The target is a YopX family protein from Staphylococcaceae: MMLKFKAWDKDKKVMSIIDEIDFNSGYILISTGYKSFDEVKLLQYTDLKDKNNTEIYDGDIVEFDTSLAYEYGILNKAIVTISNIDGVIPVLFTVEECGDIVEWSYFEKDIDELDFFDDCKIIGNIYETPHLL

The starting design is a 78-residue minibinder: GENNLRIRMEVEAVGNAVRRTLTVDIGDETFEFERIDDEGEEVTAEEVEEMKQDEEYREEMQDLMAIAIELALEIRSQ

Structure prediction before any mutation:
């Protein structure tokens, strides 16, 4: 999975690309200036794209075809979650209205998971549009 | 040891050109990469700021940052 990130400024409420990053000093330069890692949320690209060929990032809220969702209940939304930055990256998503997290082991077969995201649509993310939950 | 890792990207107007600089600090070493794109006519700072807002440009810079991070980590792990 690519180490491709964007940054959410927690104070200014702005999503930005990263112009500079210093891992040891713990700072980052974004559109709103220099920030410490505590002042931002780093959001990683999942290597997945939605049905509109838009890159899916950690924290994105996706809506999916009800025919794919019937097995998981009546919900059409999920939060995209990444638990590991290095090596094999699990893709976790939450069925919002049930309050449950779908377990990683359920998606280890992953070919269906890739098809799932090809048919989904990004409708927002938990940072810019938390009300879509 | 020292686990210094810093990556910095800069874009600026220089006469008739756009200069892109990628600086990678790994431990005590600094690596600089530069690309100069001649535009054929004078480039202003305002034009560079406009370019930074272009979605295609932003995607290219995000990709470059990702590549730089991966390469820097590979170099450091050796």
């Amino acid at each position: 999975m690519m180490l491709k990130f964007k940054a959410w400024d927690k104070d200014k409420k702005v999503m930005s690309i990263i112009d500079e990053i210093d891992f040891n000093s713990g700072y980052i330069l974004i559109s709103t200036g220099y920030k410490s890692f505590d002042e931002v949320k780093l959001l990683q690209y999942t290597d997945l794209k939605d049905k509109n060929n838009t890159e899916i990032y950690d924290g994105d809220i996706v809506e999916f075809d009800t025919s794919l969702a019937y097995e998981y209940g009546i919900l059409n939304k999920a939060i995209v979650t990444i638990s590991n930055i290095d090596g094999v990256i699990p893709v976790l998503f939450t069925v919002e209205e049930c309050g449950d997290i779908v377990e990683w082991s359920y998606f280890e077969k992953d070919i269906d998971e890739l098809d799932f995201f090809d048919d989904c649509k990004i409708i927002g993310n938990i940072y810019e549009t938390p009300h879509l939950l | 040891g020292e686990n210094n890792l810093r990556i910095r990207m800069e874009v600026e107007a220089v006469g008739n050109a756009v200069r892109r600089t990628l600086t990678v600090d790994i431990g005590d070493e600094t690596f600089e990469f530069e690309r100069i794109d001649d535009e054929g006519e004078e480039v202003t700072a305002e034009e560079v700021e406009e370019m930074k807002q272009d979605e295609e440009y932003r995607e290219e810079m995000q990709d470059l940052m990702a590549i730089a991070i991966e390469l820097a980590l590979e170099i450091r792990s050796q």

The site centers on the target's exposed strand from Asp19 to Asp22. The binder's first strand pairs with this edge, while its second helix lies across target Leu3, Lys4, Ile17, Ile18 and Ile21. All structures and binding changes here are computational predictions, unconfirmed by measurement. Mutations are always in the binder, and each mutant is built from and compared with the best design so far, called the reference.

What is the verdict on Gln62Glu + Met65Asp? Strongly detrimental, as predicted. In the reference helix, Gln62 rests against target Lys4 and Ile17 and hydrogen-bonds to Tyr57, while Met65 covers target Ile18 and Ile21. The mutant has no reliable placement. Burying carboxylates against hydrocarbon is probably costly, though either mutation could be responsible.

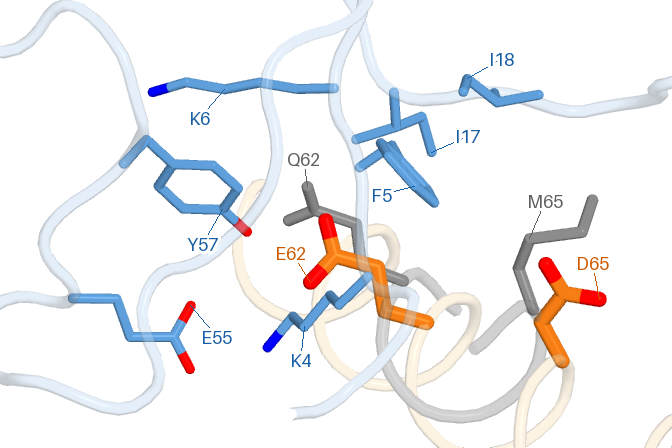
Gln62Glu + Met65Asp overlaid on the reference pose near target Lys4, Ile17, Ile18 and Tyr57, with old side chains gray, new ones orange and target residues blue. The close-ups each come from a single predicted structure, whose polar contacts are dashed; the text goes by what most predictions agree on, which may be fewer bonds.

Should Leu5Asn be considered a gain-of-binding mutant? No, it is predicted to lose heavily. Leu5, in the first strand, shares a backbone hydrogen bond with target Phe23 and leans on that residue. The mutant's pose is uncertain, perhaps because a polar amide suits an aromatic neighbor less well than leucine does.

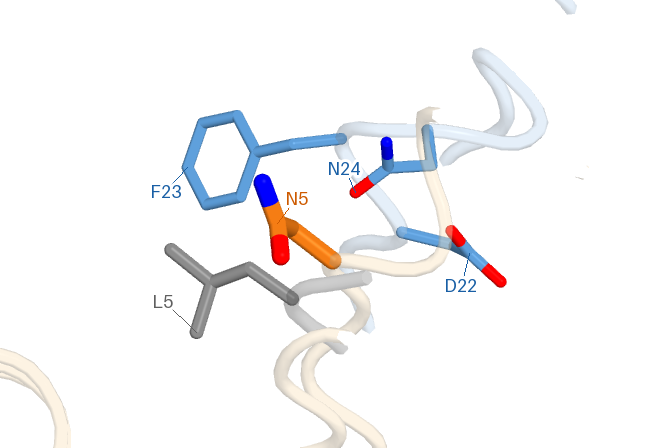
Leu5Asn overlaid on the reference pose beside target Phe23.

Would Met9Ile help or hurt the interaction? It is expected to help, and the mutant becomes the reference. Both residues form a backbone hydrogen bond with target Asp19, and binder Arg6 actually loses its bond to target Tyr27. The contacts do not explain the gain, but isoleucine's preference for strands may steady the paired edge.

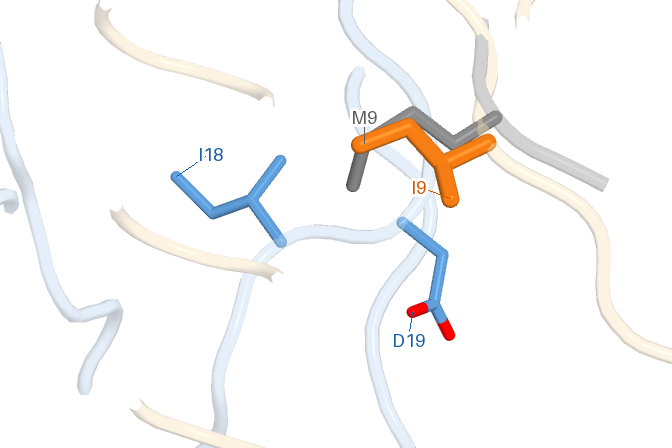
Met9Ile beside target Ile18 and Asp19.

What is the verdict on Asn4Asp? Detrimental in the prediction. Asn4, in the loop before the first strand, only grazes target Asp22 and Asn24, whereas Asp4 settles against Asn24. Negative charge near target Asp22 may outweigh that closer fit.

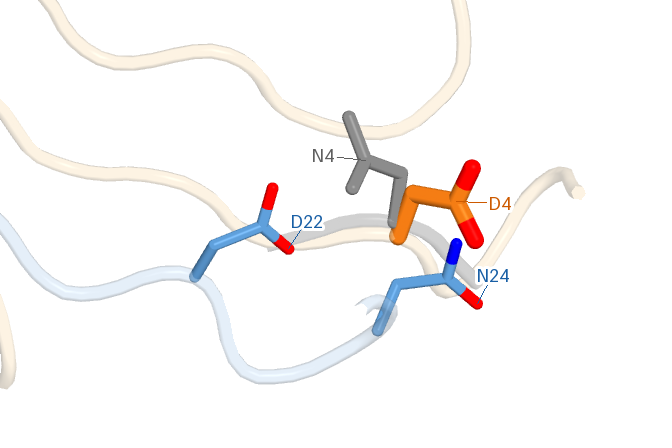
Asn4Asp beside target Asp22 and Asn24.

Does Ile69Val + Glu70Leu count as a gain? No, the computed loss is large, with no dependable pose. Both helix residues lie against target Leu3, and Ile69 also reaches target Phe23. Valine may be too short to fill that space, but the effect of replacing Glu70 cannot be separated out.

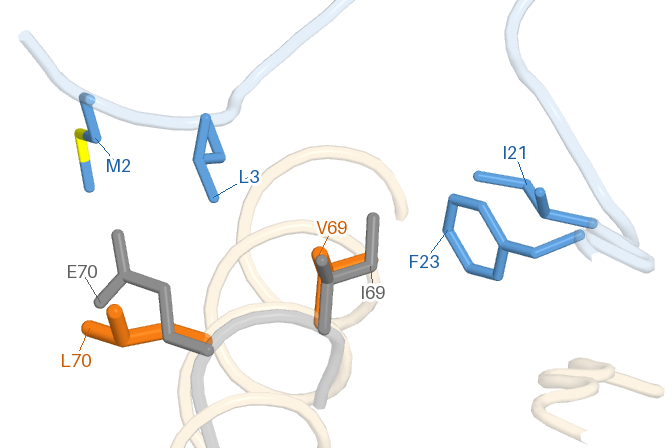
Ile69Val + Glu70Leu near target Leu3 and Phe23.

Would Asp25Thr + Arg58Gln help or hurt? It should help, by the prediction, and both mutations are carried forward. Position 25, in the second strand, has no lasting target contact either way. On the helix, Gln58 lies against target Ile17 as Arg58 did, and binder Met65 gains contact with target Asp19. A neutral side chain may suit Ile17 better, but neither mutation is tested alone.

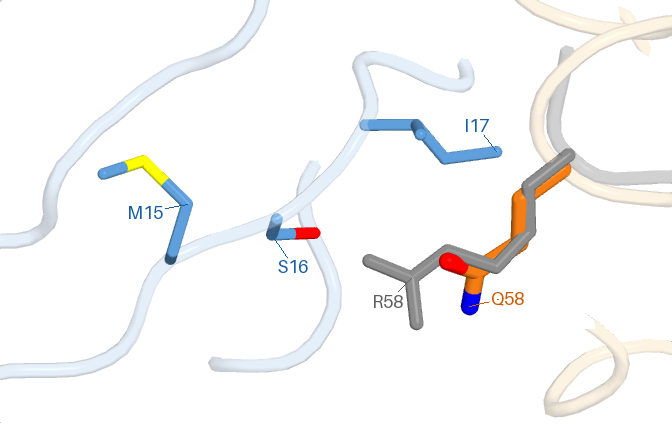
Arg58Gln beside target Ile17.

What is the verdict on Asn3Lys + Arg6Ser? Predicted to be very detrimental. In the reference, the loop backbone at Asn3 hydrogen-bonds to target Asn24. Arg6 forms a salt bridge with target Glu20, lies along Asp22 and again bonds to Tyr27. Serine lacks the reach and charge for this acidic surface, which may explain why no clear pose emerges, although Lys3 could contribute.

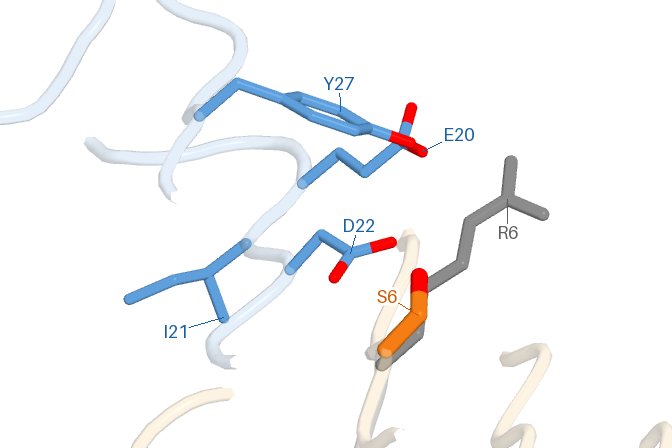
Arg6Ser near target Glu20, Asp22 and Tyr27.

Should Gln62Asp + Asp63Gly be considered a gain-of-binding mutant? No, modelled binding falls sharply and the pose is unresolved. Aspartate is shorter than the Gln62 that spans target Lys4, Ile17 and Tyr57. Glycine removes Asp63's salt bridge to target Lys4 and may loosen the helix. Any relief from repulsion between Asp63 and target Glu55 apparently fails to compensate.

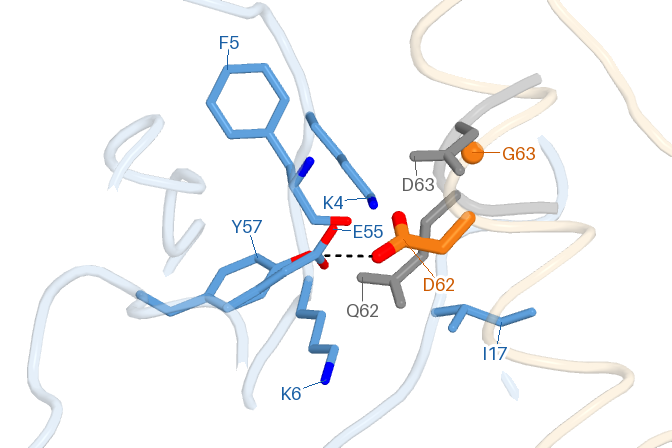
Gln62Asp + Asp63Gly near target Lys4, Ile17, Glu55 and Tyr57.

Would Glu2Pro + Met61Ala help or hurt? The prediction is that it helps, so this is the new reference. Loop position 2 makes no persistent target contact, and helix position 61 only brushes target Ile17 before and after. The contacts leave the improvement unexplained.

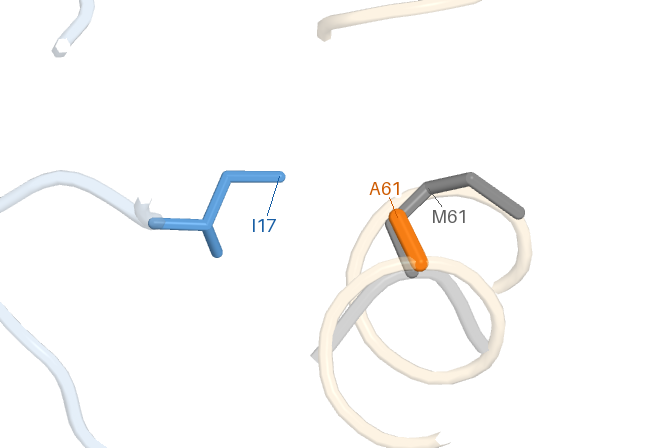
Met61Ala near target Ile17.

What is the verdict on Leu5Asn in this reference? Again, strongly detrimental as computed. Leu5 still pairs with and rests on target Phe23, and the mutant has no trustworthy pose. The mutations adopted so far do not appear to offset the change.

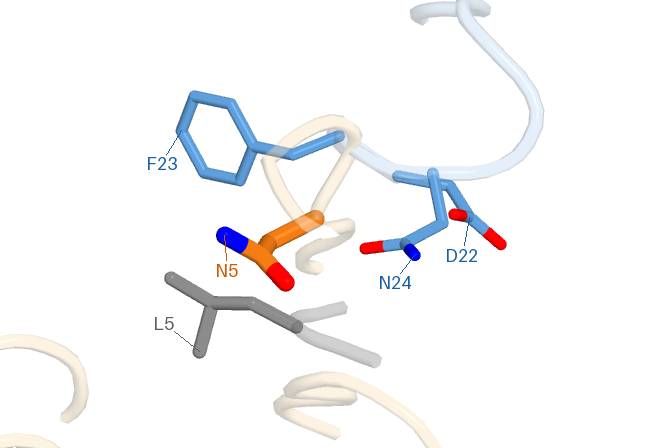
Leu5Asn overlaid on the reference pose near target Phe23 and Asn24.

Does Pro2Ser + Leu5Asn gain binding? No, a large loss is predicted, with the placement unclear. Pro2 has no regular contact with the target. Disturbing Leu5 beside target Phe23 is the likelier cause, since that mutation alone does similar damage.

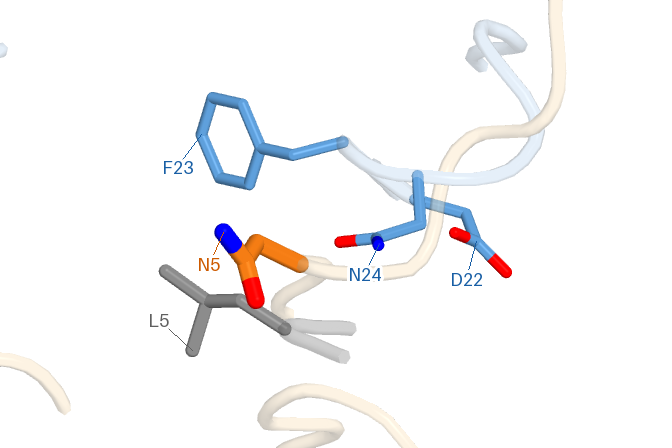
Leu5Asn overlaid on the reference pose beside target Asp22 and Phe23.

Would Ile7Lys help or hurt? It is expected to hurt badly. Ile7 sits in the middle of the paired strand, hydrogen-bonding to the backbone of target Ile21 and nestling against that residue. The mutant cannot be placed reliably, plausibly because lysine brings charge into a snug, nonpolar spot.

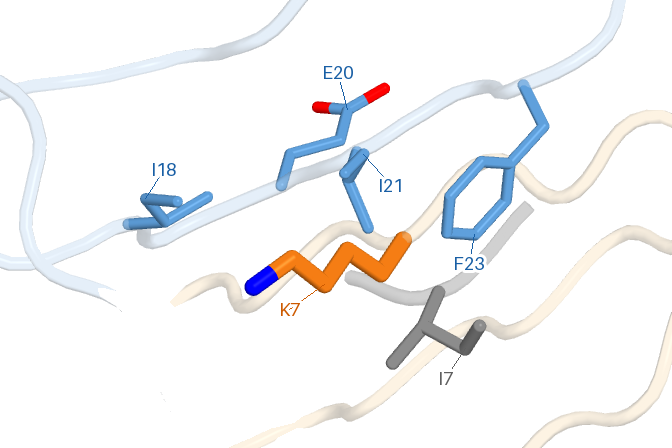
Ile7Lys overlaid on the reference pose near target Ile18, Ile21 and Phe23.

What is the verdict on Leu5Asn + Ser77Ala? Highly detrimental in the model, without a convincing pose. Ser77, at the helix's end, makes no sustained target contact, so suspicion again falls on the change opposite target Phe23.

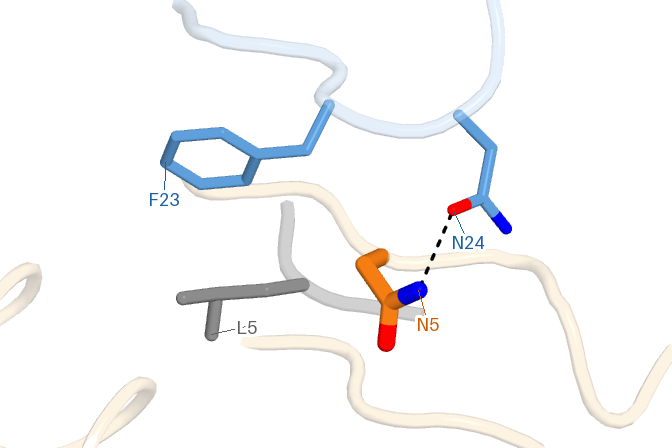
Leu5Asn beside target Phe23 and Asn24.

Should Ile26Val + Gln62Ile be considered a gain-of-binding mutant? Yes, it is predicted to gain, and it becomes the reference. Position 26, in the second strand, has no stable target contact before or after. Ile62 gives up the hydrogen bond to target Tyr57 but keeps Lys4 and Ile17 and adds Lys6, while binder Met65 loses a contact with target Glu20. Isoleucine may fit well against the lysines' hydrocarbon stems, though Val26 could share the credit.

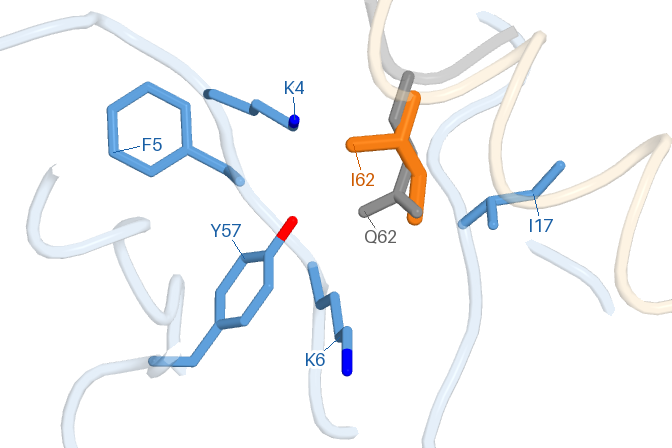
Gln62Ile among target Lys4, Lys6, Ile17 and Tyr57.

Would Arg35Glu help or hurt? Neither, really: computed binding is about the same, and the reference stays. Neither residue at this third-strand position engages the target consistently, which probably explains why reversing the charge matters so little.

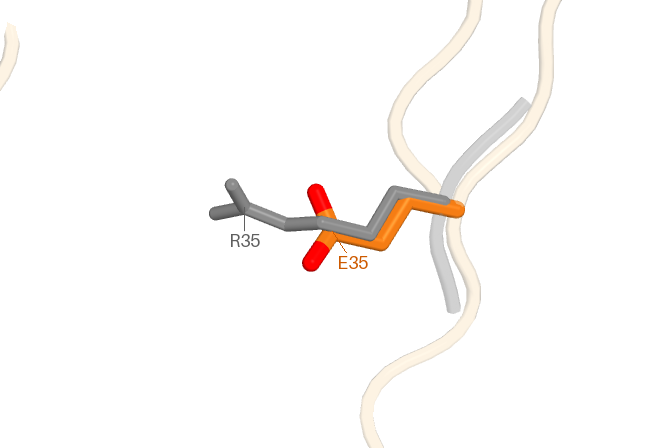
Arg35Glu, with no target residue close enough to be drawn.

What is the verdict on Leu5Asn + Ser77Ala in the current reference? Neutral, as predicted, so it is not adopted. Asn5 keeps both the backbone hydrogen bond and the packing with target Phe23, and Ala77 stays out of contact. The same pair was very damaging before Ile26Val + Gln62Ile, suggesting that the binder is now anchored well enough to tolerate a polar residue here.

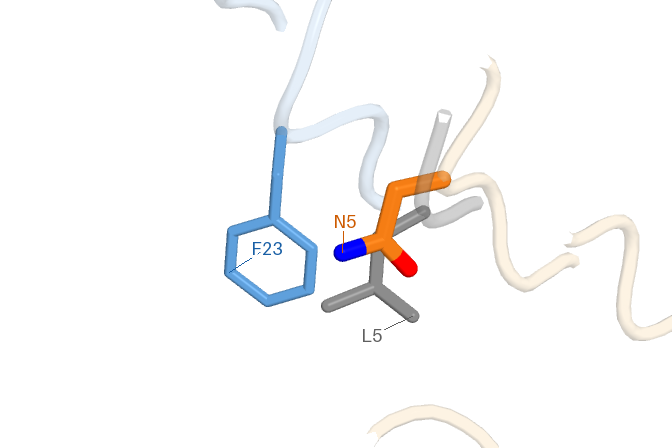
Leu5Asn beside target Phe23.

Does Ile7Trp count as a gain? No, predicted binding drops steeply and no credible pose remains. Tryptophan is hydrophobic, but probably too bulky for the space Ile7 fills against target Ile21. Taken with the lysine mutant, this suggests that both size and polarity matter.

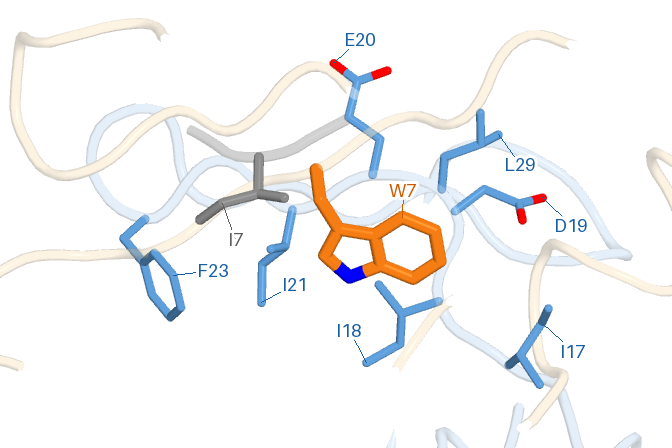
Ile7Trp overlaid on the reference pose near target Ile18, Ile21 and Phe23.

The best design overall carries Glu2Pro + Met9Ile + Asp25Thr + Ile26Val + Arg58Gln + Met61Ala + Gln62Ile. It has a confidently modelled interface and is predicted to bind far better than the start.

Its sequence is: GPNNLRIRIEVEAVGNAVRRTLTVTVGDETFEFERIDDEGEEVTAEEVEEMKQDEEYQEEAIDLMAIAIELALEIRSQ

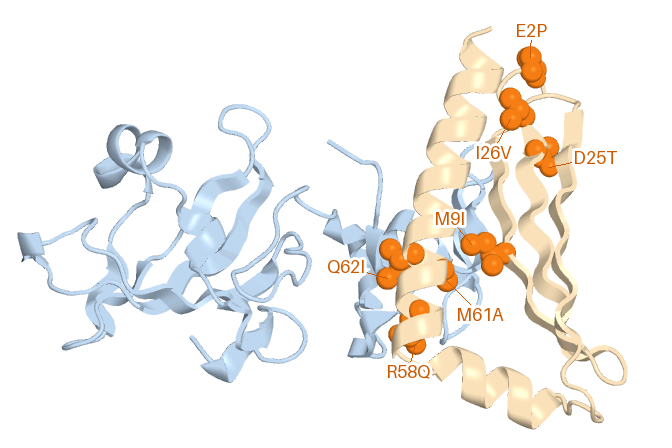
The final complex, with the target pale blue, the binder pale orange and side chains that differ from the start as orange spheres.

The predictions favor a binder strand whose positions 5, 7 and 9 pair with the backbone of target Phe23, Ile21 and Asp19. They prefer a compact hydrophobic residue at 7 and isoleucine over methionine at 9. Leucine is the safer choice at 5, where asparagine is tolerated only in the best background. Arg6 supplies a long, positive side chain for target Glu20, Asp22 and Tyr27.

On the helix, the favored design presents nonpolar Ile62 to target Lys4, Lys6 and Ile17, Met65 to Ile18 and Ile21, and Ile69 to Leu3 and Phe23, with Asp63 as the charge partner of target Lys4. The predictions argue against an acid at binder position 4 and against charge or bulk at 7. Less certainly, because these mutations come in pairs, they also disfavor acids at 62 and 65 and shorter side chains at 6, 63 and 69.